A nanobody against a bacterial ACT domain

The surface this nanobody covers is mostly beta sheet, with hydrophobic side chains in the middle and glutamates around the rim. It belongs to an ACT domain-containing protein from the Terrabacteria group. Every structure and outcome here comes from prediction, not from measurement at the bench.

Target sequence: MHEISIYHIEVKGLMDEDAFNATSPLEVAEVQADPAATMFIICTDQSGLIGLVRHLHRQGLVLLSVHRER

Starting binder: QVQLQESGGGLVQAGGSLRLSCAASGITIRGNLLAWYRQTPGKQRERIAIITSAGLTYYVDSVKGRFTISRDDAKNTMYLQMNSLIPEDTAVYYCNLRKFYFGRSDQFWGRGTQVTVSS

The two are predicted to dock like this:
């Protein structure tokens, strides 16, 4: 059984939560954004995390970090 | 029934301090994302501070260094310490709880508490 966790994800530049969630199958919550980077969180299992990373790539977003809060 | 209740608002002179509280019932705050928003008439509600379940905090530039968000999961309450208040801080302040499920979230809102900063 894949464990559901909270992940903190950082992408380069500004990312608008509402615009992102309008096209994403998984909802994220932005917790900090500035011109250098946006930090957001998501509750998912590992398969959902991989799918989110692929979605970020398709949107042209540069992934900077992924951290599991647990 | 989930309920968030703000308290601690009121009238204060510029330069003063207030501490807002948000008590939750019908839901635990533990494990959930918490935030303070504020709204002035004619403007959109603005998130000013957020605290994660791990205790990480983030602020908008206009309140950094003056406001401190905190949580006490044992008391099921979050707080906003507001120092060095200015008239521009006058607004209705709302607490917000965002509960995550797999790939989704629900948001819950308080009814708001008025903060008025006079010169």
């Amino acid at each position: 059984m894949h464990e559901i966790s909270i992940y903190h994800i950082e992408v380069k530049g500004l990312m608008d939560e509402d615009a992102f969630n309008a096209t994403s199958p998984l909802e994220v919550a932005e917790v900090q954004a500035d011109p250098a980077a946006t930090m957001f969180i998501i509750c998912t299992d590992q398969s959902g995390l991989i799918g989110l990373v692929r979605h970020l790539h398709r949107q042209g977003l540069v992934l900077l970090s992924v951290h599991r809060e647990r | 029934q989930v309920q968030l209740q703000e308290s601690g608002g009121g009238l204060v002179q510029a330069g003063g301090s207030l501490r807002l509280s948000c008590a939750a019932s019908g839901i635990t705050i533990r494990g959930n994302l918490l935030a303070w928003y504020r709204q002035t008439p004619g403007k959109q509600r603005e998130r000013i501070a957020i605290i994660t379940s791990a205790g990480l905090t983030y602020y908008v530039d206009s309140v950094k260094g003056r406001f401190t968000i905190s949580r006490d999961d044992a008391k099921n309450t979050m707080y906003l310490q507001m120092n060095s208040l200015i008239p521009e801080d006058t607004a209705v302040y709302y607490c917000n709880l965002r509960k995550f499920y797999f790939g989704r979230s629900d948001q819950f809102w308080g009814r708001g508490t008025q903060v008025t900063v006079s010169s």

Numbering runs sequentially along each chain, without an antibody scheme. At the outset, the binder's CDR3 lies along target residues Glu27 to Ala29 and reaches over Ile41 and Cys43. CDR2 meets the target's Val31, Gln32 and Glu69, and framework Arg47 pairs with target Glu30. Each step swaps binder residues in the baseline, the best design so far.

The first step, S105K, gives a much looser predicted grip. Ser105 in CDR3 hydrogen-bonds to target Glu27 through both backbone and hydroxyl. Lysine might seem a natural partner for glutamate, but the variant cannot be placed reliably, perhaps because the site needs a short side chain.

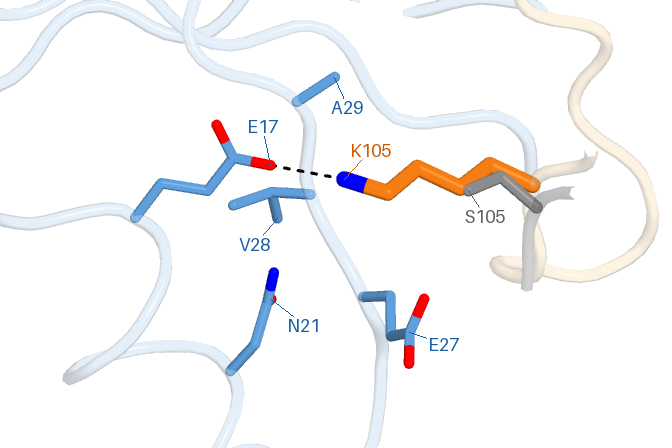
S105K beside target Glu17, Asn21, Glu27, Val28 and Ala29, with the old side chain gray, the new one orange and target residues blue. Each close-up shows one of several predicted models, with close polar atoms joined by dashes; the text counts only contacts that most of the models share.

F102P leaves the computed affinity about the same and is not kept. At this CDR3 position, phenylalanine touches target Ile4, Thr44 and Asp45. Proline retains only Ile4, while binder Phe100 picks up target Ile6, so the aromatic ring seems dispensable.

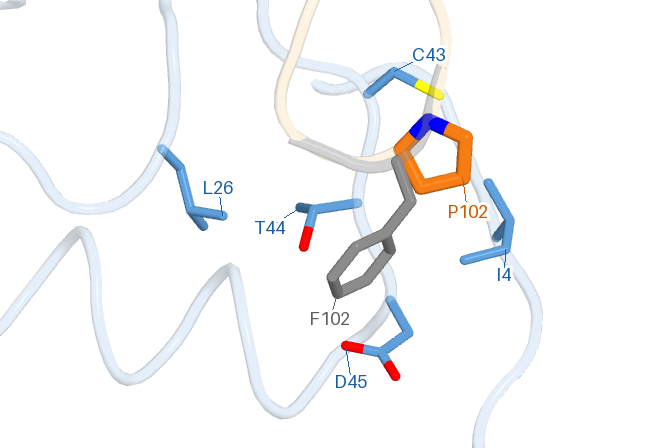
F102P with target Ile4, Leu26, Cys43, Thr44 and Asp45.

With Y59S, G103P and S105P together, the binder is expected to bind far worse. No dependable pose emerges. Tyr59 in CDR2 only grazes target Gln32, but Gly103 makes backbone hydrogen bonds with target Glu27 and Cys43, and Ser105 also holds Glu27. Proline has no amide hydrogen to donate, which makes those two swaps suspects, though this step cannot separate the three.

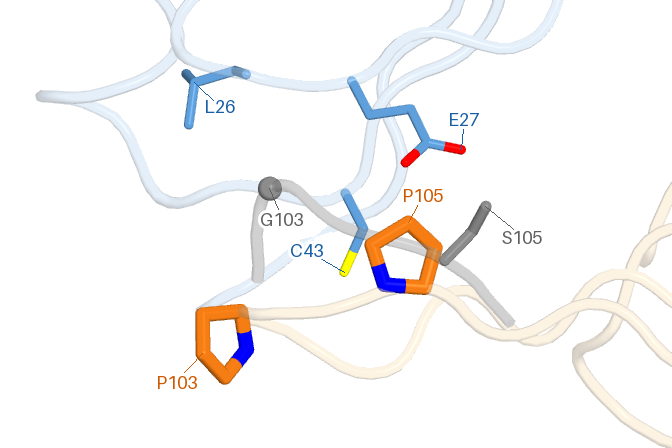
G103P and S105P laid onto the baseline pose, near target Leu26, Glu27 and Cys43.

Modelling G103P alone suggests poorer binding. Proline keeps the backbone bond to target Glu27 and leans on Leu26, but loses the bond to Cys43. Several hydrophobic contacts disappear elsewhere, while CDR2 gains hydrogen bonds to target His8 and Glu69. Those gains apparently cannot replace glycine's two-sided backbone pairing.

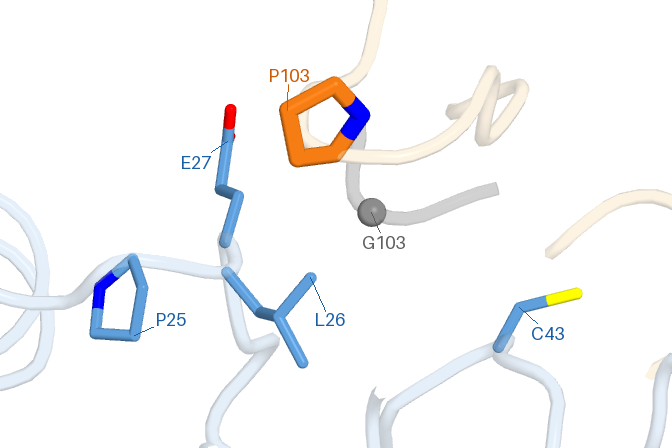
G103P with target Pro25, Leu26, Glu27 and Cys43.

Combining S53Y, Y58H and F102S greatly loosens the modelled grip, leaving the binder's position uncertain. In the baseline, CDR2's Ser53 hydrogen-bonds to target Glu69, Tyr58 rests against Val31 and Gln32, and Phe102 covers the Ile4 patch. Three contact points change at once, so none can be singled out.

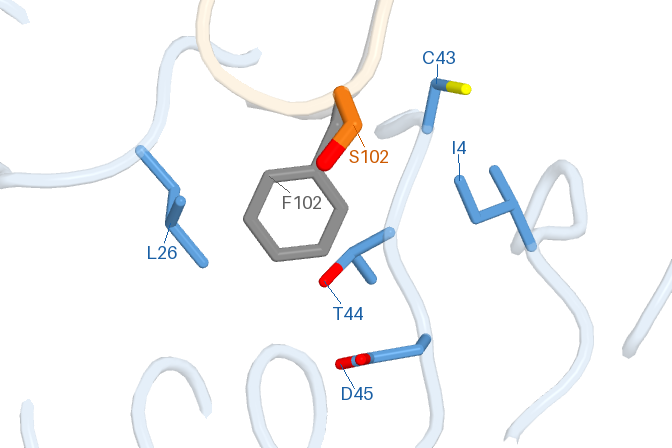
F102S laid onto the baseline pose, near target Ile4, Leu26, Cys43, Thr44 and Asp45.

Together, I29V, F102P and D106E increase the predicted affinity and give a new baseline. Binder positions 29, in CDR1, and 106, in CDR3, make no lasting contact before or after. Pro102 again keeps only target Ile4, Phe100 gains Ile6, and binder Ala54 loses a backbone bond to Glu69. Since F102P alone is neutral, the other swaps presumably contribute, but the contacts do not show how.

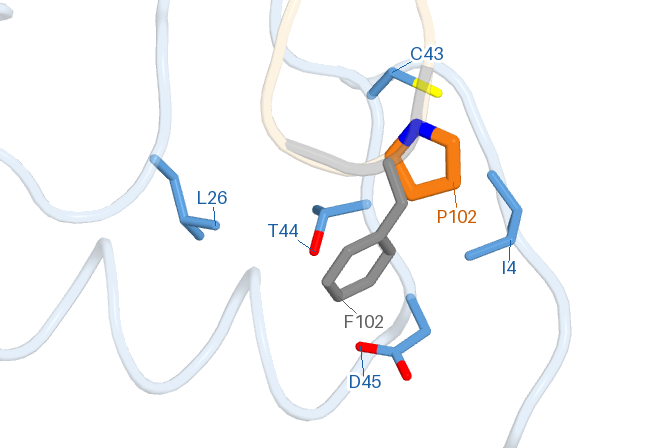
F102P in the triple variant, with target Ile4, Leu26, Cys43, Thr44 and Asp45.

With S105R in place, predicted binding is far worse. Like lysine, arginine replaces the serine that holds target Glu27 and leaves no trustworthy pose. Opposite charge evidently does not stand in for a short, well-placed hydroxyl.

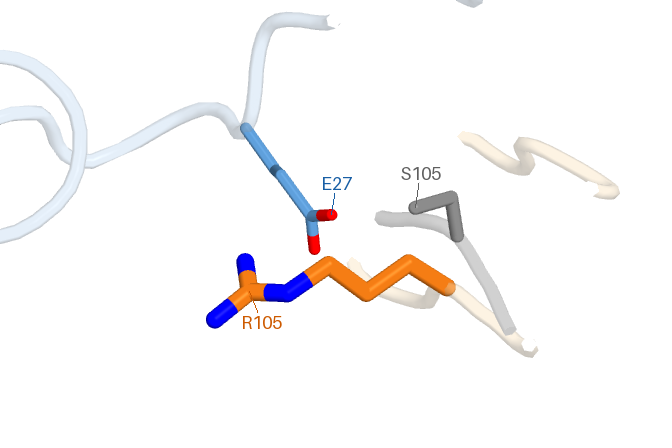
S105R laid onto the baseline pose, beside target Glu27.

The calculation for I50K points to poorer binding. Ile50 in CDR2 sits against target Val31. Lysine keeps that contact and adds a hydrogen bond to the backbone of Glu30, but binder Arg47 loses its packing against Glu30. A charge beside this hydrophobic spot, and near Arg47, probably costs more than the bond returns.

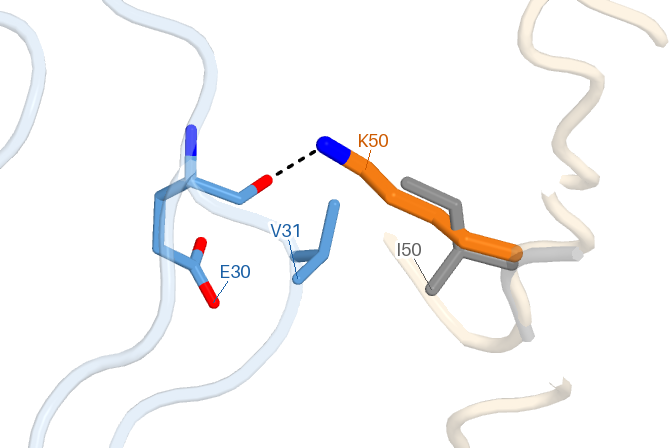
I50K with target Glu30 and Val31.

F100L tightens the predicted grip and joins the baseline. Phe100 in CDR3 spans target Ile6, Ala29, Ile41 and Cys43, whereas leucine touches only Ile6, and binder Pro102 now reaches Cys43. The smaller hydrophobe may let the loop settle more comfortably, even with fewer contacts of its own.

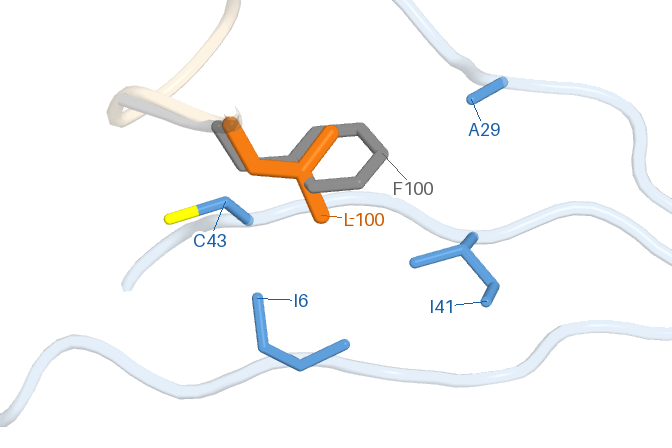
F100L with target Ile6, Ala29, Ile41 and Cys43.

R104S sharply decreases the computed affinity. Arginine and serine alike merely brush target Glu27 from this CDR3 position, so the contacts offer no explanation. The long side chain may help shape the loop between Gly103 and Ser105.

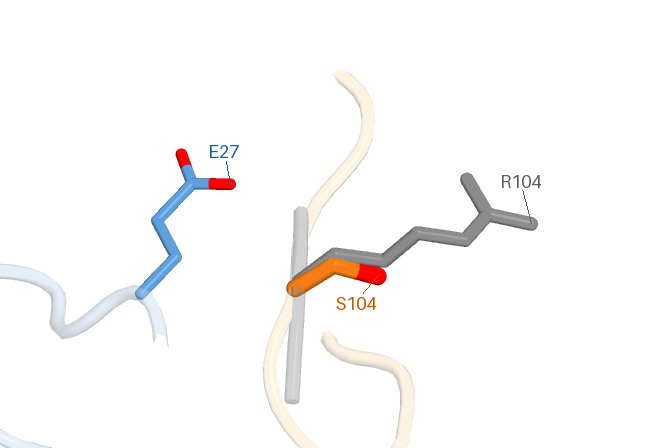
R104S beside target Glu27.

Carrying L33F, Y58F and Y101L, the binder is predicted to bind far worse. Phe33 in CDR1 adds target Ile41 to leucine's Val31 contact, and Phe58 adds Met39 to tyrosine's Val31 and Gln32. Binder position 101 skims Cys43 either way, and Thr52 loses Ile41. The added hydrophobic contact is no guide here, and the responsible swap is unclear.

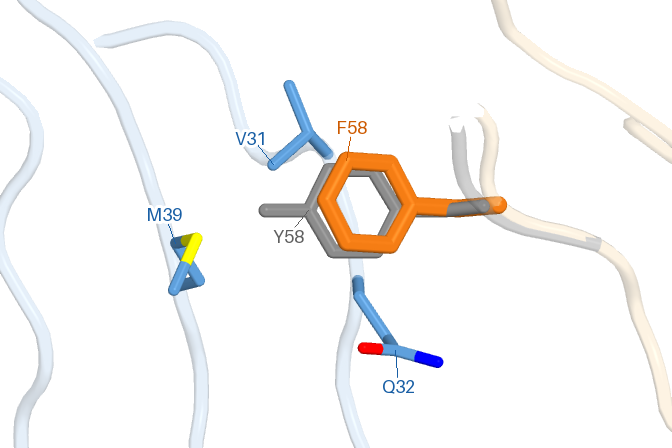
Y58F with target Val31, Gln32 and Met39.

Modelling R104F suggests essentially unchanged binding, so arginine stays. Phenylalanine makes the same glancing contact with target Glu27. Set beside the serine result, this implies that bulk matters more than positive charge here.

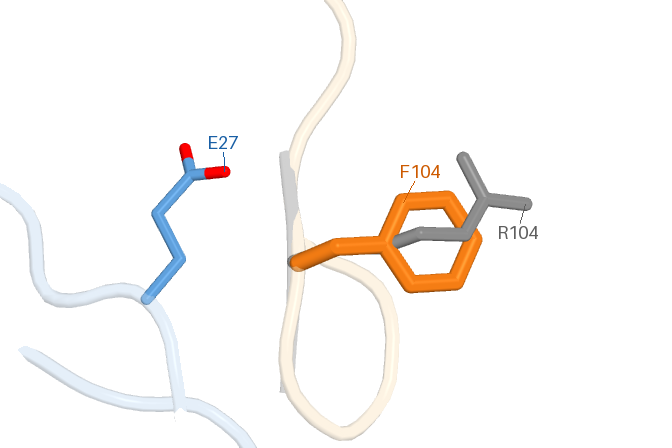
R104F beside target Glu27.

The grip with Y58F, L100F and Q107D is predicted to be far looser, and no convincing complex forms. The swaps remove the hydroxyl of Tyr58, which lies against target Val31 and Gln32, undo the leucine at Ile6, and put an acid at a CDR3 position without steady contact. Y58F appears in both this drop and the L33F combination, but is not tested alone.

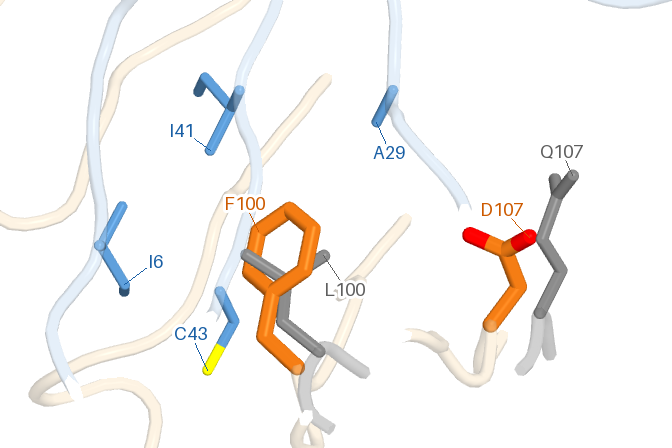
L100F and Q107D laid out with target Ile6, Ala29, Ile41 and Cys43.

T52E raises the computed affinity and is carried forward. Thr52 in CDR2 touches target His8 and Ile41. Glutamate keeps only Ile41 and brings its charge near target Glu69, which would ordinarily be unfavorable. The contacts do not account for the gain.

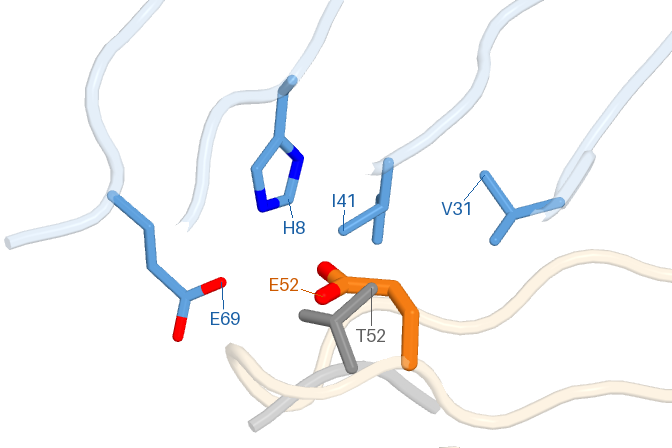
T52E with target His8, Val31, Ile41 and Glu69.

With S105K on this baseline, expected binding is again far worse. Replacing the serine bonded to target Glu27 once more leaves the binder without a reliable placement, so the intervening swaps have not made lysine acceptable.

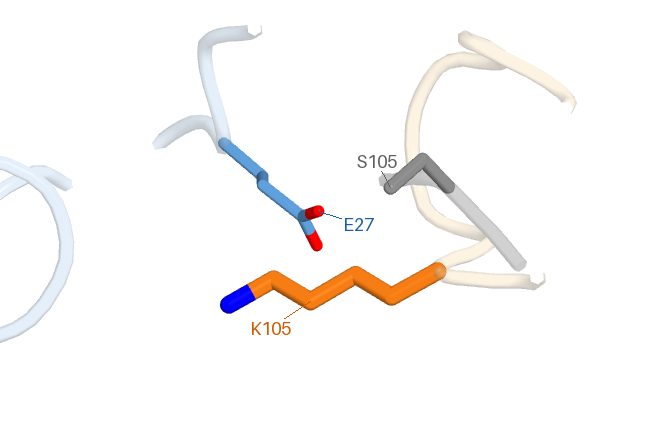
S105K laid onto the baseline pose, beside target Glu27.

The model for R98K indicates poorer binding. Arg98 in CDR3 forms salt bridges with target Glu17 and Glu27, hydrogen-bonds to the Val28 backbone and lies against Ala29. Lysine keeps only the Glu17 bridge. The charge is the same, but a single amino group seemingly cannot serve as many partners as the broad guanidinium.

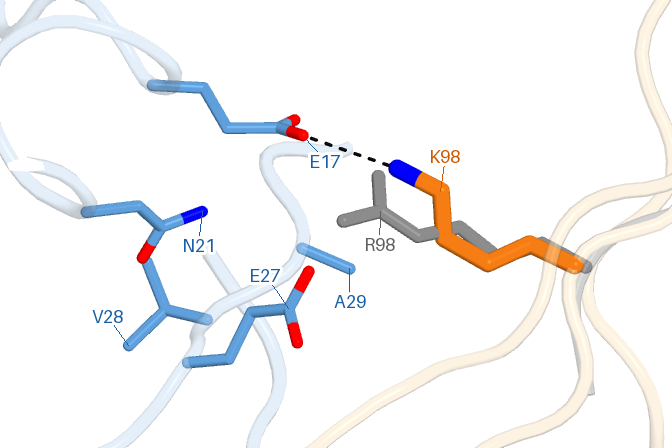
R98K with target Glu17, Asn21, Glu27, Val28 and Ala29.

S105Y loosens the predicted grip. Tyrosine keeps the backbone bond to target Glu27 but gives up serine's side-chain bond, reaching instead to Glu17 and lying over Val28 and Ala29. Despite some new contacts elsewhere, binder Arg98 loses its Glu27 bridge and Val28 bond. The ring probably intrudes on arginine's site, as other long side chains here might.

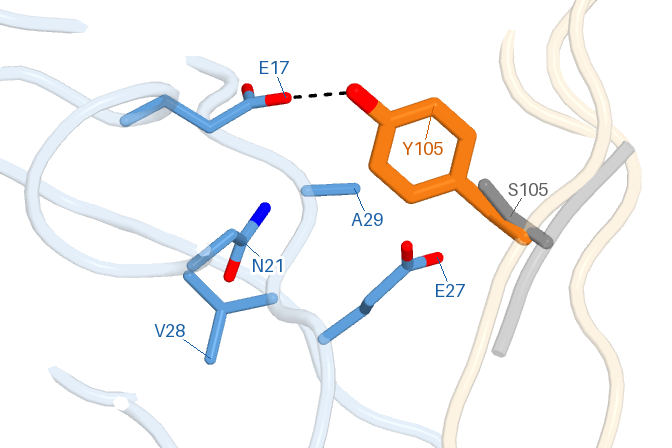
S105Y with target Glu17, Asn21, Glu27, Val28 and Ala29.

S105T makes no real difference to the computed affinity, and serine stays. Threonine preserves both hydrogen bonds to target Glu27 and adds a little packing there, while binder Leu100 gains Ile41. This fits a preference for a small hydroxyl side chain.

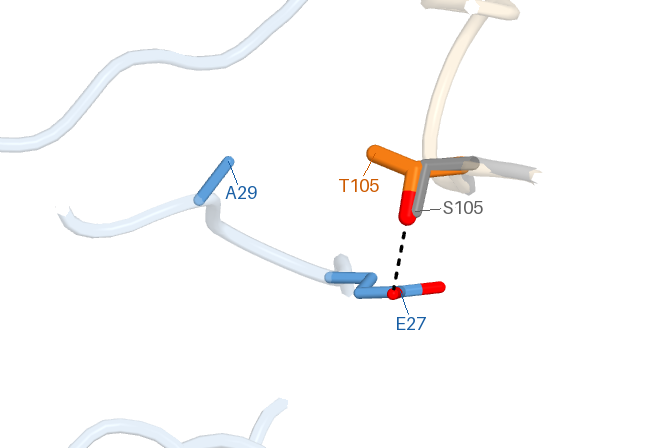
S105T with target Glu27 and Ala29.

The best design carries I29V, T52E, F100L, F102P and D106E. It is predicted to bind far better than the start, with a confidently modelled interface.

Final binder: QVQLQESGGGLVQAGGSLRLSCAASGITVRGNLLAWYRQTPGKQRERIAIIESAGLTYYVDSVKGRFTISRDDAKNTMYLQMNSLIPEDTAVYYCNLRKLYPGRSEQFWGRGTQVTVSS

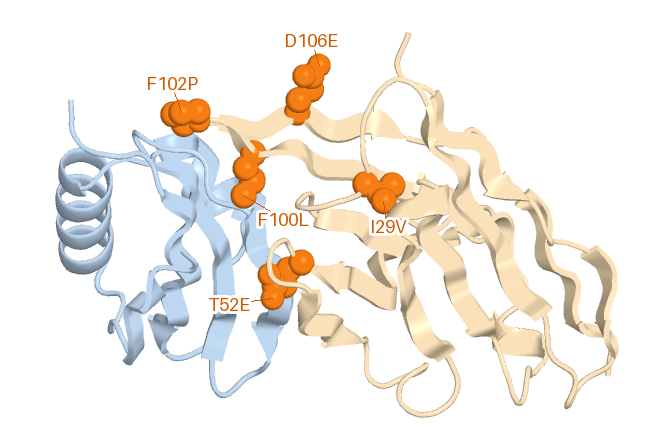
The whole final complex, with the target pale blue, the binder pale orange and the side chains that differ from the start as orange spheres.

The predictions favor a binder that holds the target's Glu27 region precisely: Arg98 bridging Glu17 and Glu27, Gly103 pairing with the backbone of Glu27 and Cys43, and serine or threonine at 105. They prefer leucine to phenylalanine at binder position 100, against target Ile6, accept proline at 102 and seem to need bulk at 104. Across the sheet, hydrophobic Ile50 suits target Val31, and Glu52 is favored for unclear reasons. Binder Arg47, Ser53 and Tyr58 retain their contacts with target Glu30, Glu69 and Gln32 respectively, though none is tested alone. The swaps to avoid are long or bulky side chains at 105, proline at 103, serine at 104 and lysine at 50 or 98. Acidic as this surface is, no swap that adds positive charge improves the predicted binding.